# Nanobody mutations against a MazG-like protein

The target is an NTP pyrophosphohydrolase MazG-like domain-containing protein from a Pseudobdellovibrionaceae bacterium.

Target sequence: MELKELTDKIAGICDTYVEKYEISKSQDWMLLKIQEELGELNSAYLKLTSRGRIGKATPAELEKNLQEEIADVLCFVLLFARERGIDPEEAIKNKWYKYFEIEKGNV

Starting nanobody, numbered sequentially along the chain: QVQLVESGGGLVQPGGSLRLSCAASGSNFEYISYGWYRQAPGKQRELVAHIGITGSADYADSVKGRFTISRDNAKNTVYLQMNSLKPEDTAVYYCNEELPLSAFRRDAGRKGYQSWGQGTQVTVSS

Predicted starting complex, target first:
């Protein structure tokens, strides 16, 4: 599945929840969600590495929680980029792939 | 507000079949996960089958191999095909939406609670 197709599906899910639950979005909402999910990701990693409270969670549940928080962070980053009209694949290519072209030229 | 209407119940003999329908009014049906539930007299409501937005399905052990959940996004409808019916399948059947994804739970607040329709009666007896 191409990243744009995935992002469009994620946007459909997000829009459904926003509409269904009448979520009040400010213009900053996507960016604030990214910050919130980064906090949850940090907490999940601390718990998995014995640096936080885990309560009754099993190791398997801690691993699953980390995977879910990674997914949440990625989804909101993709949604923010989409909202801003930014193609993340092109942005990555323009910023990071220049090093590949430099290496190619040295061969 | 989305409204869910169950239909297709009735009286059937053991071994018979019924197909239940759950019609959703509202937008964005294709991005919502649904479940079929049932409640027999004097018992707690239990999940029977669940279908996700991709069409993946999960079933209670008591109905695996006999019941099939499906969805038709063009008609905004969820179905439960019930085959090889047994007297213990007698109950009122309800459909409902899945609870909000955890990423949206704080944002959804109290509106993330489930509410139930009237359901459709299924009676299996000779």
């Amino acid at each position: 599945m191409e990243l744009k197709e995935l992002t469009d599906k994620i946007a459909g899910i997000c829009d459904t929840y926003v509409e269904k639950y009448e979520i009040s979005k400010s213009q900053d909402w996507m960016l604030l969600k990214i910050q919130e999910e980064l906090g949850e990701l940090n907490s999940a990693y601390l718990k998995l590495t014995s640096r936080g409270r885990i309560g009754k969670a099993t190791p398997a549940e801690l691993e699953k929680n980390l995977q879910e928080e990674i997914a949440d962070v990625l989804c909101f980053v993709l949604l923010f980029a989409r909202e801003r009209g930014i193609d993340p694949e092109e942005a990555i290519k323009n910023k990071w792939y220049k090093y590949f072209e430099i290496e190619k030229g040295n061969v | 507000q989305v409204q869910l209407v169950e239909s297709g119940g009735g009286l059937v003999q053991p071994g018979g079949s019924l197909r239940l329908s759950c019609a959703a009014s509202g937008s964005n049906f294709e991005y919502i996960s649904y479940g079929w539930y049932r409640q027999a007299p004097g018992k707690q409501r239990e999940l029977v089958a669940h279908i996700g937005i991709t069409g993946s399905a999960d079933y209670a052990d008591s109905v695996k191999g006999r019941f099939t959940i499906s969805r038709d996004n063009a008609k905004n409808t969820v179905y439960l095909q019930m085959n090889s019916l047994k007297p213990e399948d007698t109950a009122v059947y309800y459909c409902n939406e899945e609870l909000p994804l955890s990423a949206f739970r704080r944002d959804a607040g109290r509106k993330g609670y489930q509410s139930w329709g009237q359901g459709t009666q299924v009676t299996v007896s000779s």

All structures and binding outcomes here are predictions from modelled interfaces, not measurements.

## L101T and F104Y

In the binder's CDR3, L101 rests against target Y17 and makes a backbone hydrogen bond to it, while F104 nestles among target C14, Y17, W29 and F76. What happens when L101T and F104Y make both positions more polar?

Computed binding stays about level, and the starting design is retained. T101 only grazes Y17, but Y104 keeps the phenylalanine's partners, so the pair appears tolerable.

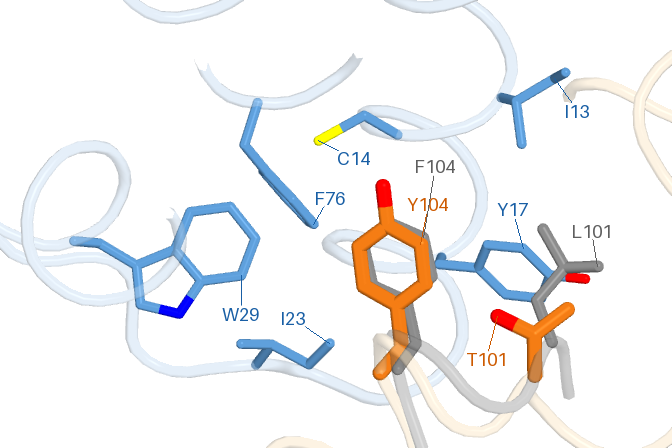
L101T and F104Y, with old side chains in gray, new ones in orange and target residues, including C14, Y17, W29 and F76, in blue. Throughout, dashed lines are the polar contacts of just the one model drawn; only those that persist from model to model count as bonds in the text.

## F104Y

How does F104Y fare alone, adding a hydroxyl to the ring that lies against target C14, Y17, W29 and F76?

The modelled interaction gets weaker, and the mutation is dropped. No reliable pose emerges. A hydroxyl may be awkward in these largely nonpolar surroundings, but it is tolerated alongside L101T, a difference the contacts do not explain.

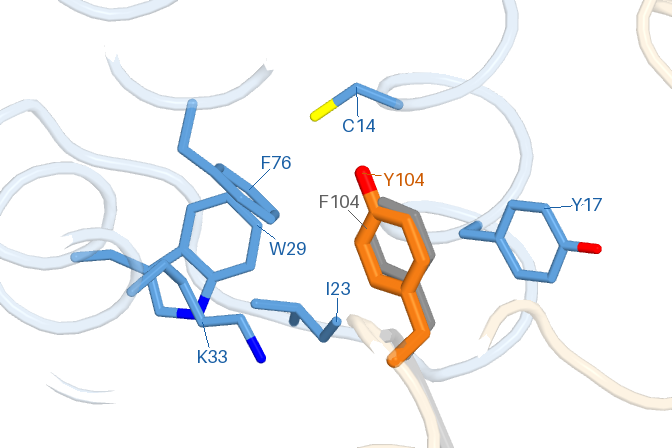
F104Y with target C14, Y17, W29 and F76.

## P100R

Binder P100, in CDR3, lies against target Y17 and Y21. What follows when P100R replaces its rigid ring with a long, charged side chain?

Computed binding goes up, making this the best design so far. R100 forms a backbone hydrogen bond to Y17, and neighbouring L99 now touches target Y17 and K20 and hydrogen-bonds through the backbone to Y21. Binder K111 gives up its contact with Y21 and its salt bridge to target E22. Removing proline frees a backbone NH and may let the loop settle differently.

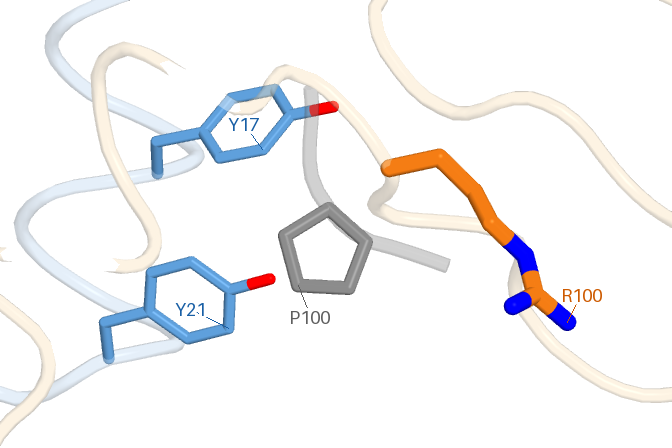
P100R with target Y17 and Y21.

## Y31M

In the best design so far, Y31 of CDR1 covers target K9, G12, I13 and T16 along a helix. Can the flexible methionine of Y31M do the same job?

The modelled interaction weakens, so tyrosine stays. M31 reaches only G12, although binder L99 gains contact with target Y21. Glycine leaves a flat spot on a helix, which a broad ring probably covers better than a thin chain.

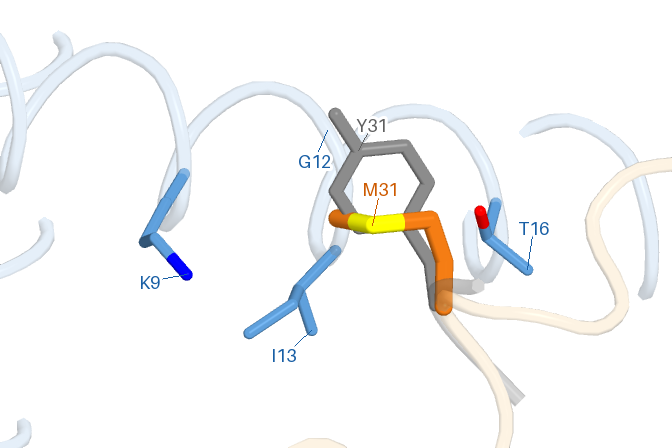
Y31M with target K9, G12, I13 and T16.

## Y31F

Y31F keeps the binder's ring over target K9, G12, I13 and T16 but removes its hydroxyl. Does that matter?

Computed binding is essentially unchanged, and the mutation is not adopted. F31 loses K9 and T16 but holds G12 and I13. Together with the methionine result, this suggests that the ring and its reach to I13 matter more than the hydroxyl.

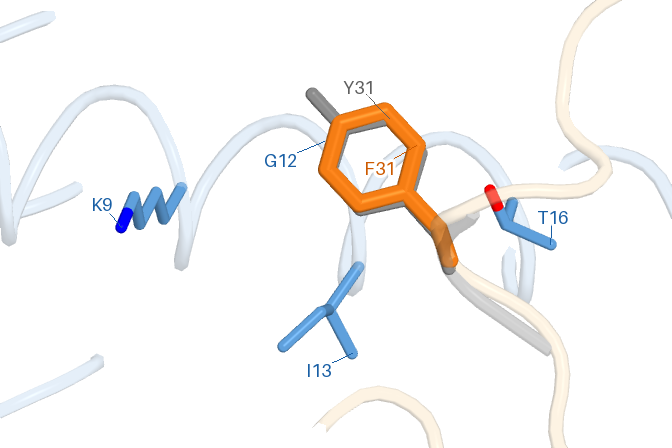
Y31F with target K9, G12, I13 and T16.

## F104N

Binder F104 now touches target Y21 as well as C14, Y17, W29 and F76. What does the small amide of F104N do here?

Computed binding goes down sharply, and F104 is kept. The model cannot place this binder with confidence. Asparagine probably leaves the hydrophobic space underfilled and brings in polar atoms that are costly to bury.

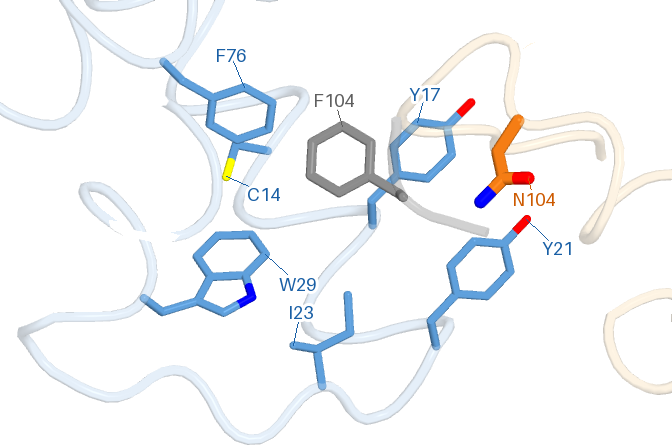
F104N laid onto the earlier design's pose, with target C14, Y17, Y21, W29 and F76.

## R110G

R110, in the binder's CDR3, has no lasting contact with the target. Does removing its side chain through R110G make a difference?

The modelled interaction gets stronger, and R110G joins P100R in the best design so far. G110 makes no steady contact either, but binder Y113 now lies against target K20 and Y21. The effect is probably indirect, with glycine's flexible backbone letting the end of the loop approach the target.

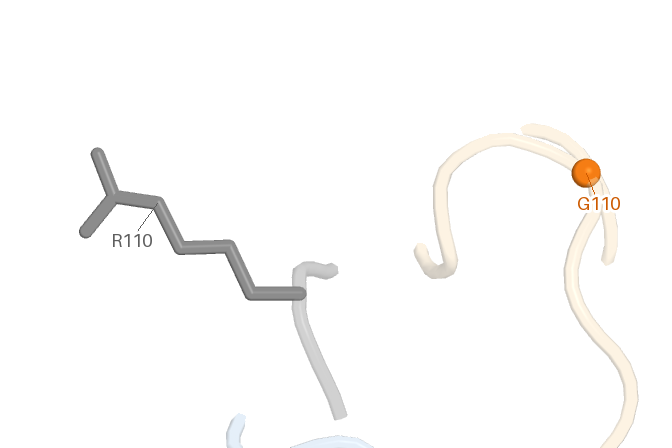
R110G, with the old binder laid onto the new pose and no target residue close enough to draw.

## D107E

Binder D107, in CDR3, touches target I23, W29 and K33, hydrogen-bonds to W29 and forms a salt bridge with K33, near the like charge of target E36. What comes of lengthening it with D107E?

Computed binding holds about steady, so D107 remains for now. E107 packs less against W29 but keeps the hydrogen bond, the salt bridge and the proximity to E36, while binder Y113 gains a backbone hydrogen bond to target Y21. Either acid seems able to serve.

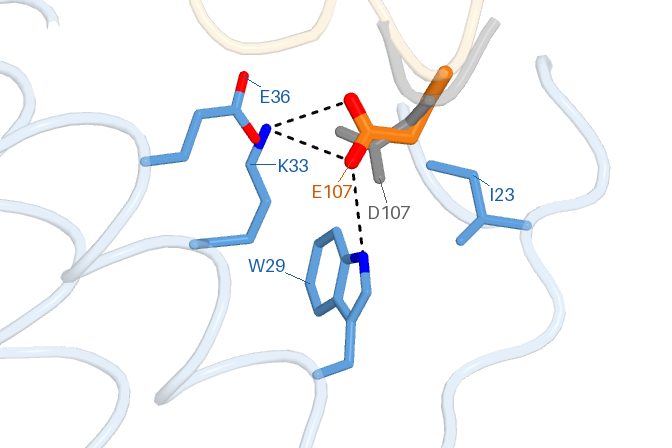
D107E with target I23, W29, K33 and E36.

## D107F and Y113D

Binder D107 bonds to target W29 and K33, and Y113, late in CDR3, leans on target K20 and Y21. How does the design respond when D107F and Y113D exchange the places of acid and aromatic?

Computed binding goes down, and neither mutation is kept. F107 touches target Y21, I23 and W29 but loses the polar bonds, and D113 makes no steady contact. Binder F104 picks up I23, while R106 loses its salt bridge to target E40. Losses at either mutated position could be responsible.

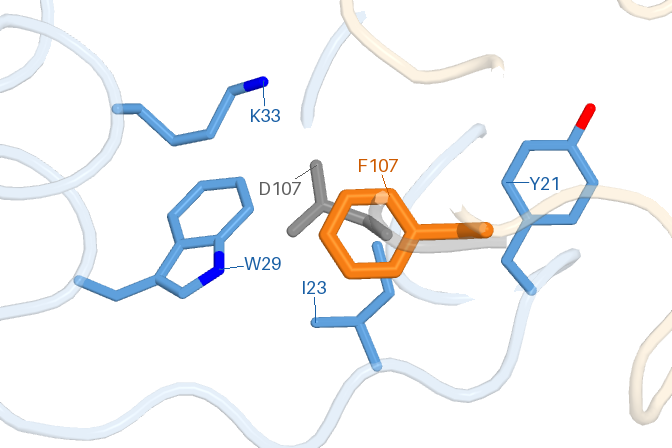
D107F with target Y21, I23, W29 and K33.

## T54I

T54, in the binder's CDR2, has no consistent target partner. What does the more hydrophobic side chain of T54I bring?

The modelled interaction is much the same, and threonine stays. I54 finds no partner either, so the position probably lies outside the working interface.

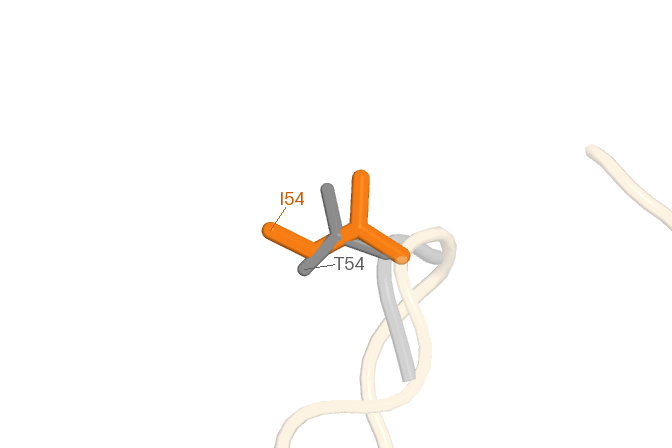
T54I, with no target residue close enough to draw.

## L99Q and R100K

Binder L99 sits against target Y17, K20 and Y21, and R100 has its backbone hydrogen bond to Y17. What is the effect of L99Q with R100K?

The modelled interaction becomes far weaker, and both are discarded. There is no dependable pose to inspect. Putting a polar amide against the tyrosine rings is a plausible cause, since lysine preserves arginine's charge, but the two mutations are not separated.

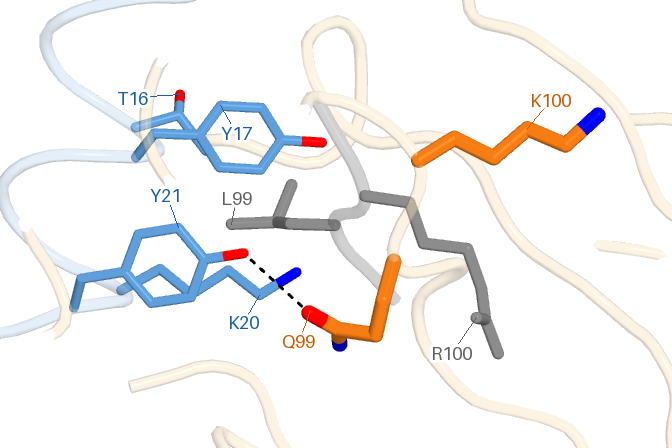
L99Q and R100K with target T16, Y17, K20 and Y21.

## R100S and L101V

Binder R100 and L101 both make backbone hydrogen bonds to target Y17, and L101 also presses against it. What if R100S and L101V shorten both side chains?

Computed binding drops, leaving the best design so far in place. The hydrogen bonds persist and V101 still touches Y17, so the contacts do not explain the decline.

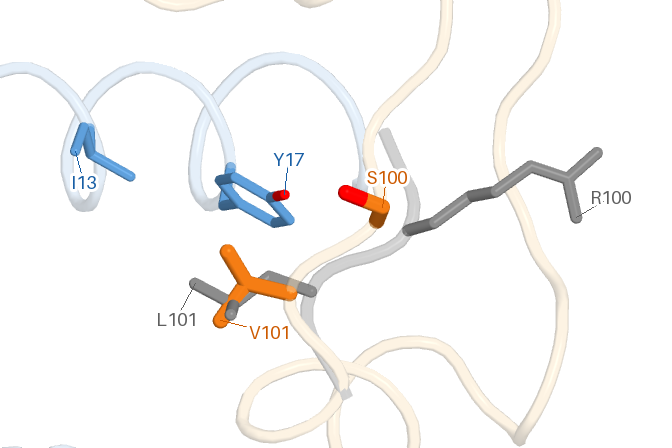
R100S and L101V with target I13 and Y17.

## Y113D

What does Y113D do by itself, replacing the binder ring that rests on target K20 and Y21 with an acid?

The modelled interaction gets weaker, so Y113 is retained. D113 has no steady partner, despite the positive charge on K20. Binder K111 returns to target Y21 and E22, restoring its salt bridge to E22, while binder Y31 loses target T16. The ring's packing seems worth more than these replacements, and its loss may explain part of the earlier result with D107F.

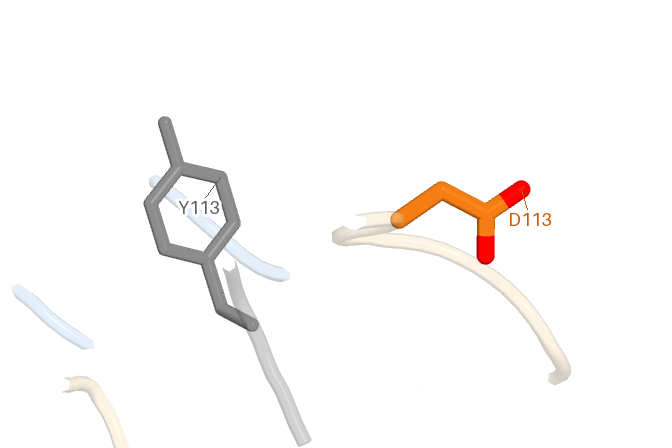
Y113D, with the old binder laid onto the new pose and no target residue close enough to draw.

## Y31Q and L99F

Binder Y31 covers target G12, I13 and T16, while L99 meets target Y17, K20 and Y21. How do Y31Q and L99F fare, removing one ring and adding another?

Computed binding falls steeply, and both are set aside. No trustworthy pose is found. Glutamine may cover the helix poorly, as methionine does, or phenylalanine may crowd the tyrosines; the pair cannot tell us which.

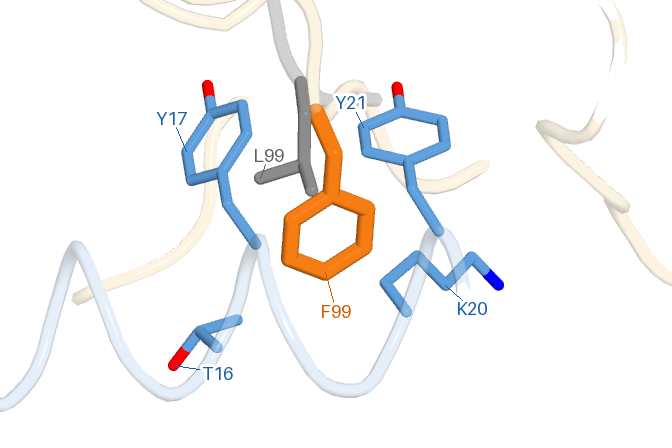
L99F with target T16, Y17, K20 and Y21.

## D107E and G112P

Binder D107 holds its bonds to target W29 and K33, and G112, also in CDR3, just brushes target Y21. What results from combining D107E with G112P?

Computed binding goes up, and both mutations enter the best design so far. E107 keeps the polar bonds, and P112 still only brushes Y21. Binder Y113 gains a backbone hydrogen bond to Y21, while F104 loses contact with that residue. D107E alone gives the same new bond with little change in computed binding, so proline may help by stiffening the loop, possibly in concert with the glutamate.

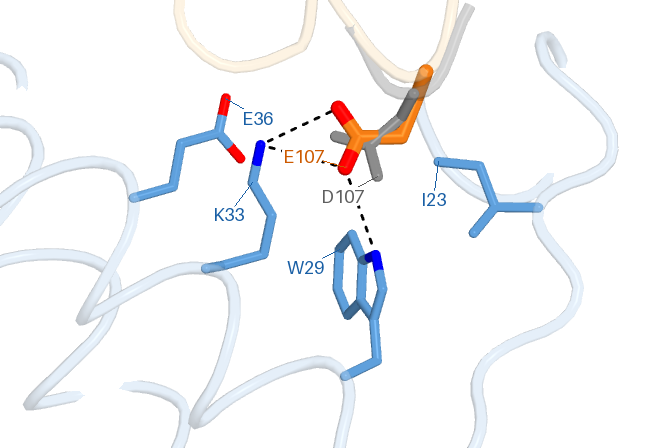
D107E with target I23, W29, K33 and E36.

## R100S and E107I

Binder R100 makes its backbone bond to target Y17, while E107 touches target I23 and bonds to W29 and K33. Where do R100S and E107I, which remove both charges, take the design?

The modelled interaction weakens, and neither is carried forward. S100 keeps the backbone bond, but I107 retains only I23, and binder R106 now sits near the like charge of K33. Binder L99 trades packing on target Y21 for a backbone bond to it and contact with T16. Losing the acid plausibly hurts, though R100S also appears in an earlier pair with lower computed binding.

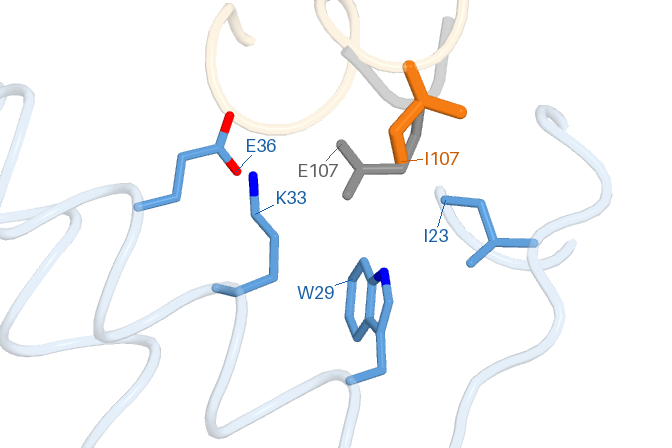
E107I with target I23, W29, K33 and E36.

## F104H

Can F104H, with its smaller, polar ring, stand in for the binder phenylalanine among target C14, Y17, W29 and F76?

The modelled interaction gets much weaker, so F104 stays. The pose becomes uncertain. Being aromatic is apparently not enough, and this site probably needs a large, mostly nonpolar ring.

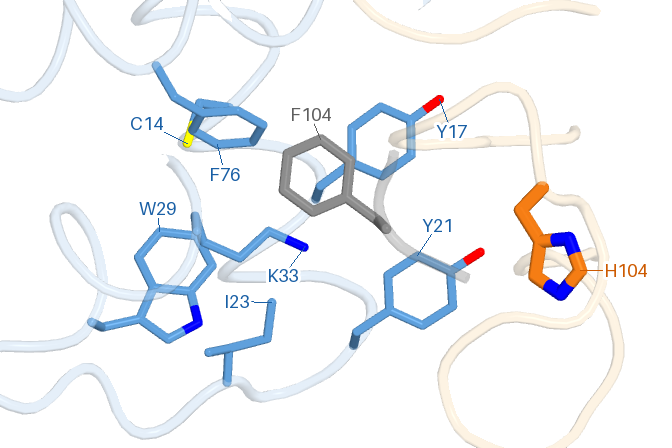
F104H laid onto the earlier design's pose, with target C14, Y17, W29 and F76.

## The resulting design

The best design overall carries P100R, D107E, R110G and G112P. Its computed binding is far above that of the start, and its interface is predicted with confidence.

Final sequence: QVQLVESGGGLVQPGGSLRLSCAASGSNFEYISYGWYRQAPGKQRELVAHIGITGSADYADSVKGRFTISRDNAKNTVYLQMNSLKPEDTAVYYCNEELRLSAFRREAGGKPYQSWGQGTQVTVSS

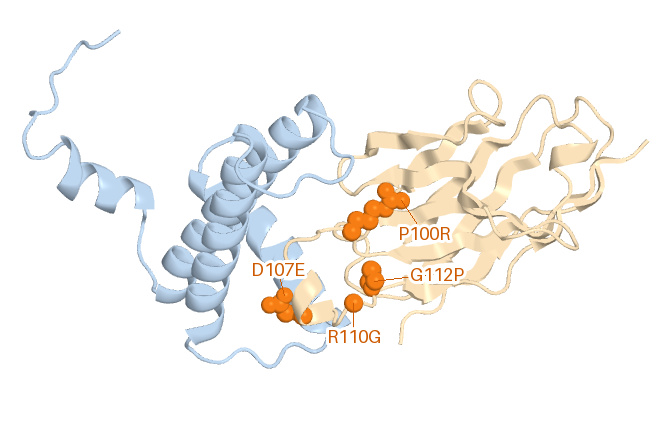
The final complex, with the target in pale blue, the binder in pale orange and side chains that differ from the start as orange spheres.

## What the predictions favor

The predictions favor phenylalanine at binder position 104, among target C14, Y17, W29 and F76, and an aromatic ring at 31, over target G12 and I13. Around target Y17, K20 and Y21, they favor tyrosine at 113 and arginine over proline at 100. The leucines at 99 and 101 also pack here, though their replacements are tested only in pairs.

An acid at binder position 107 appears to suit target W29 and K33. Salt bridges from binder E97 to target K20 and binder R106 to target E36 are present but untested. Loop shape also seems to count, with glycine favored at 110 and proline at 112 alongside E107.

The predictions argue against small or polar residues at 104, where even tyrosine is unreliable, and against methionine at 31 or aspartate at 113. More tentatively, they discourage replacing L99, shortening R100 or putting a hydrophobic residue at 107.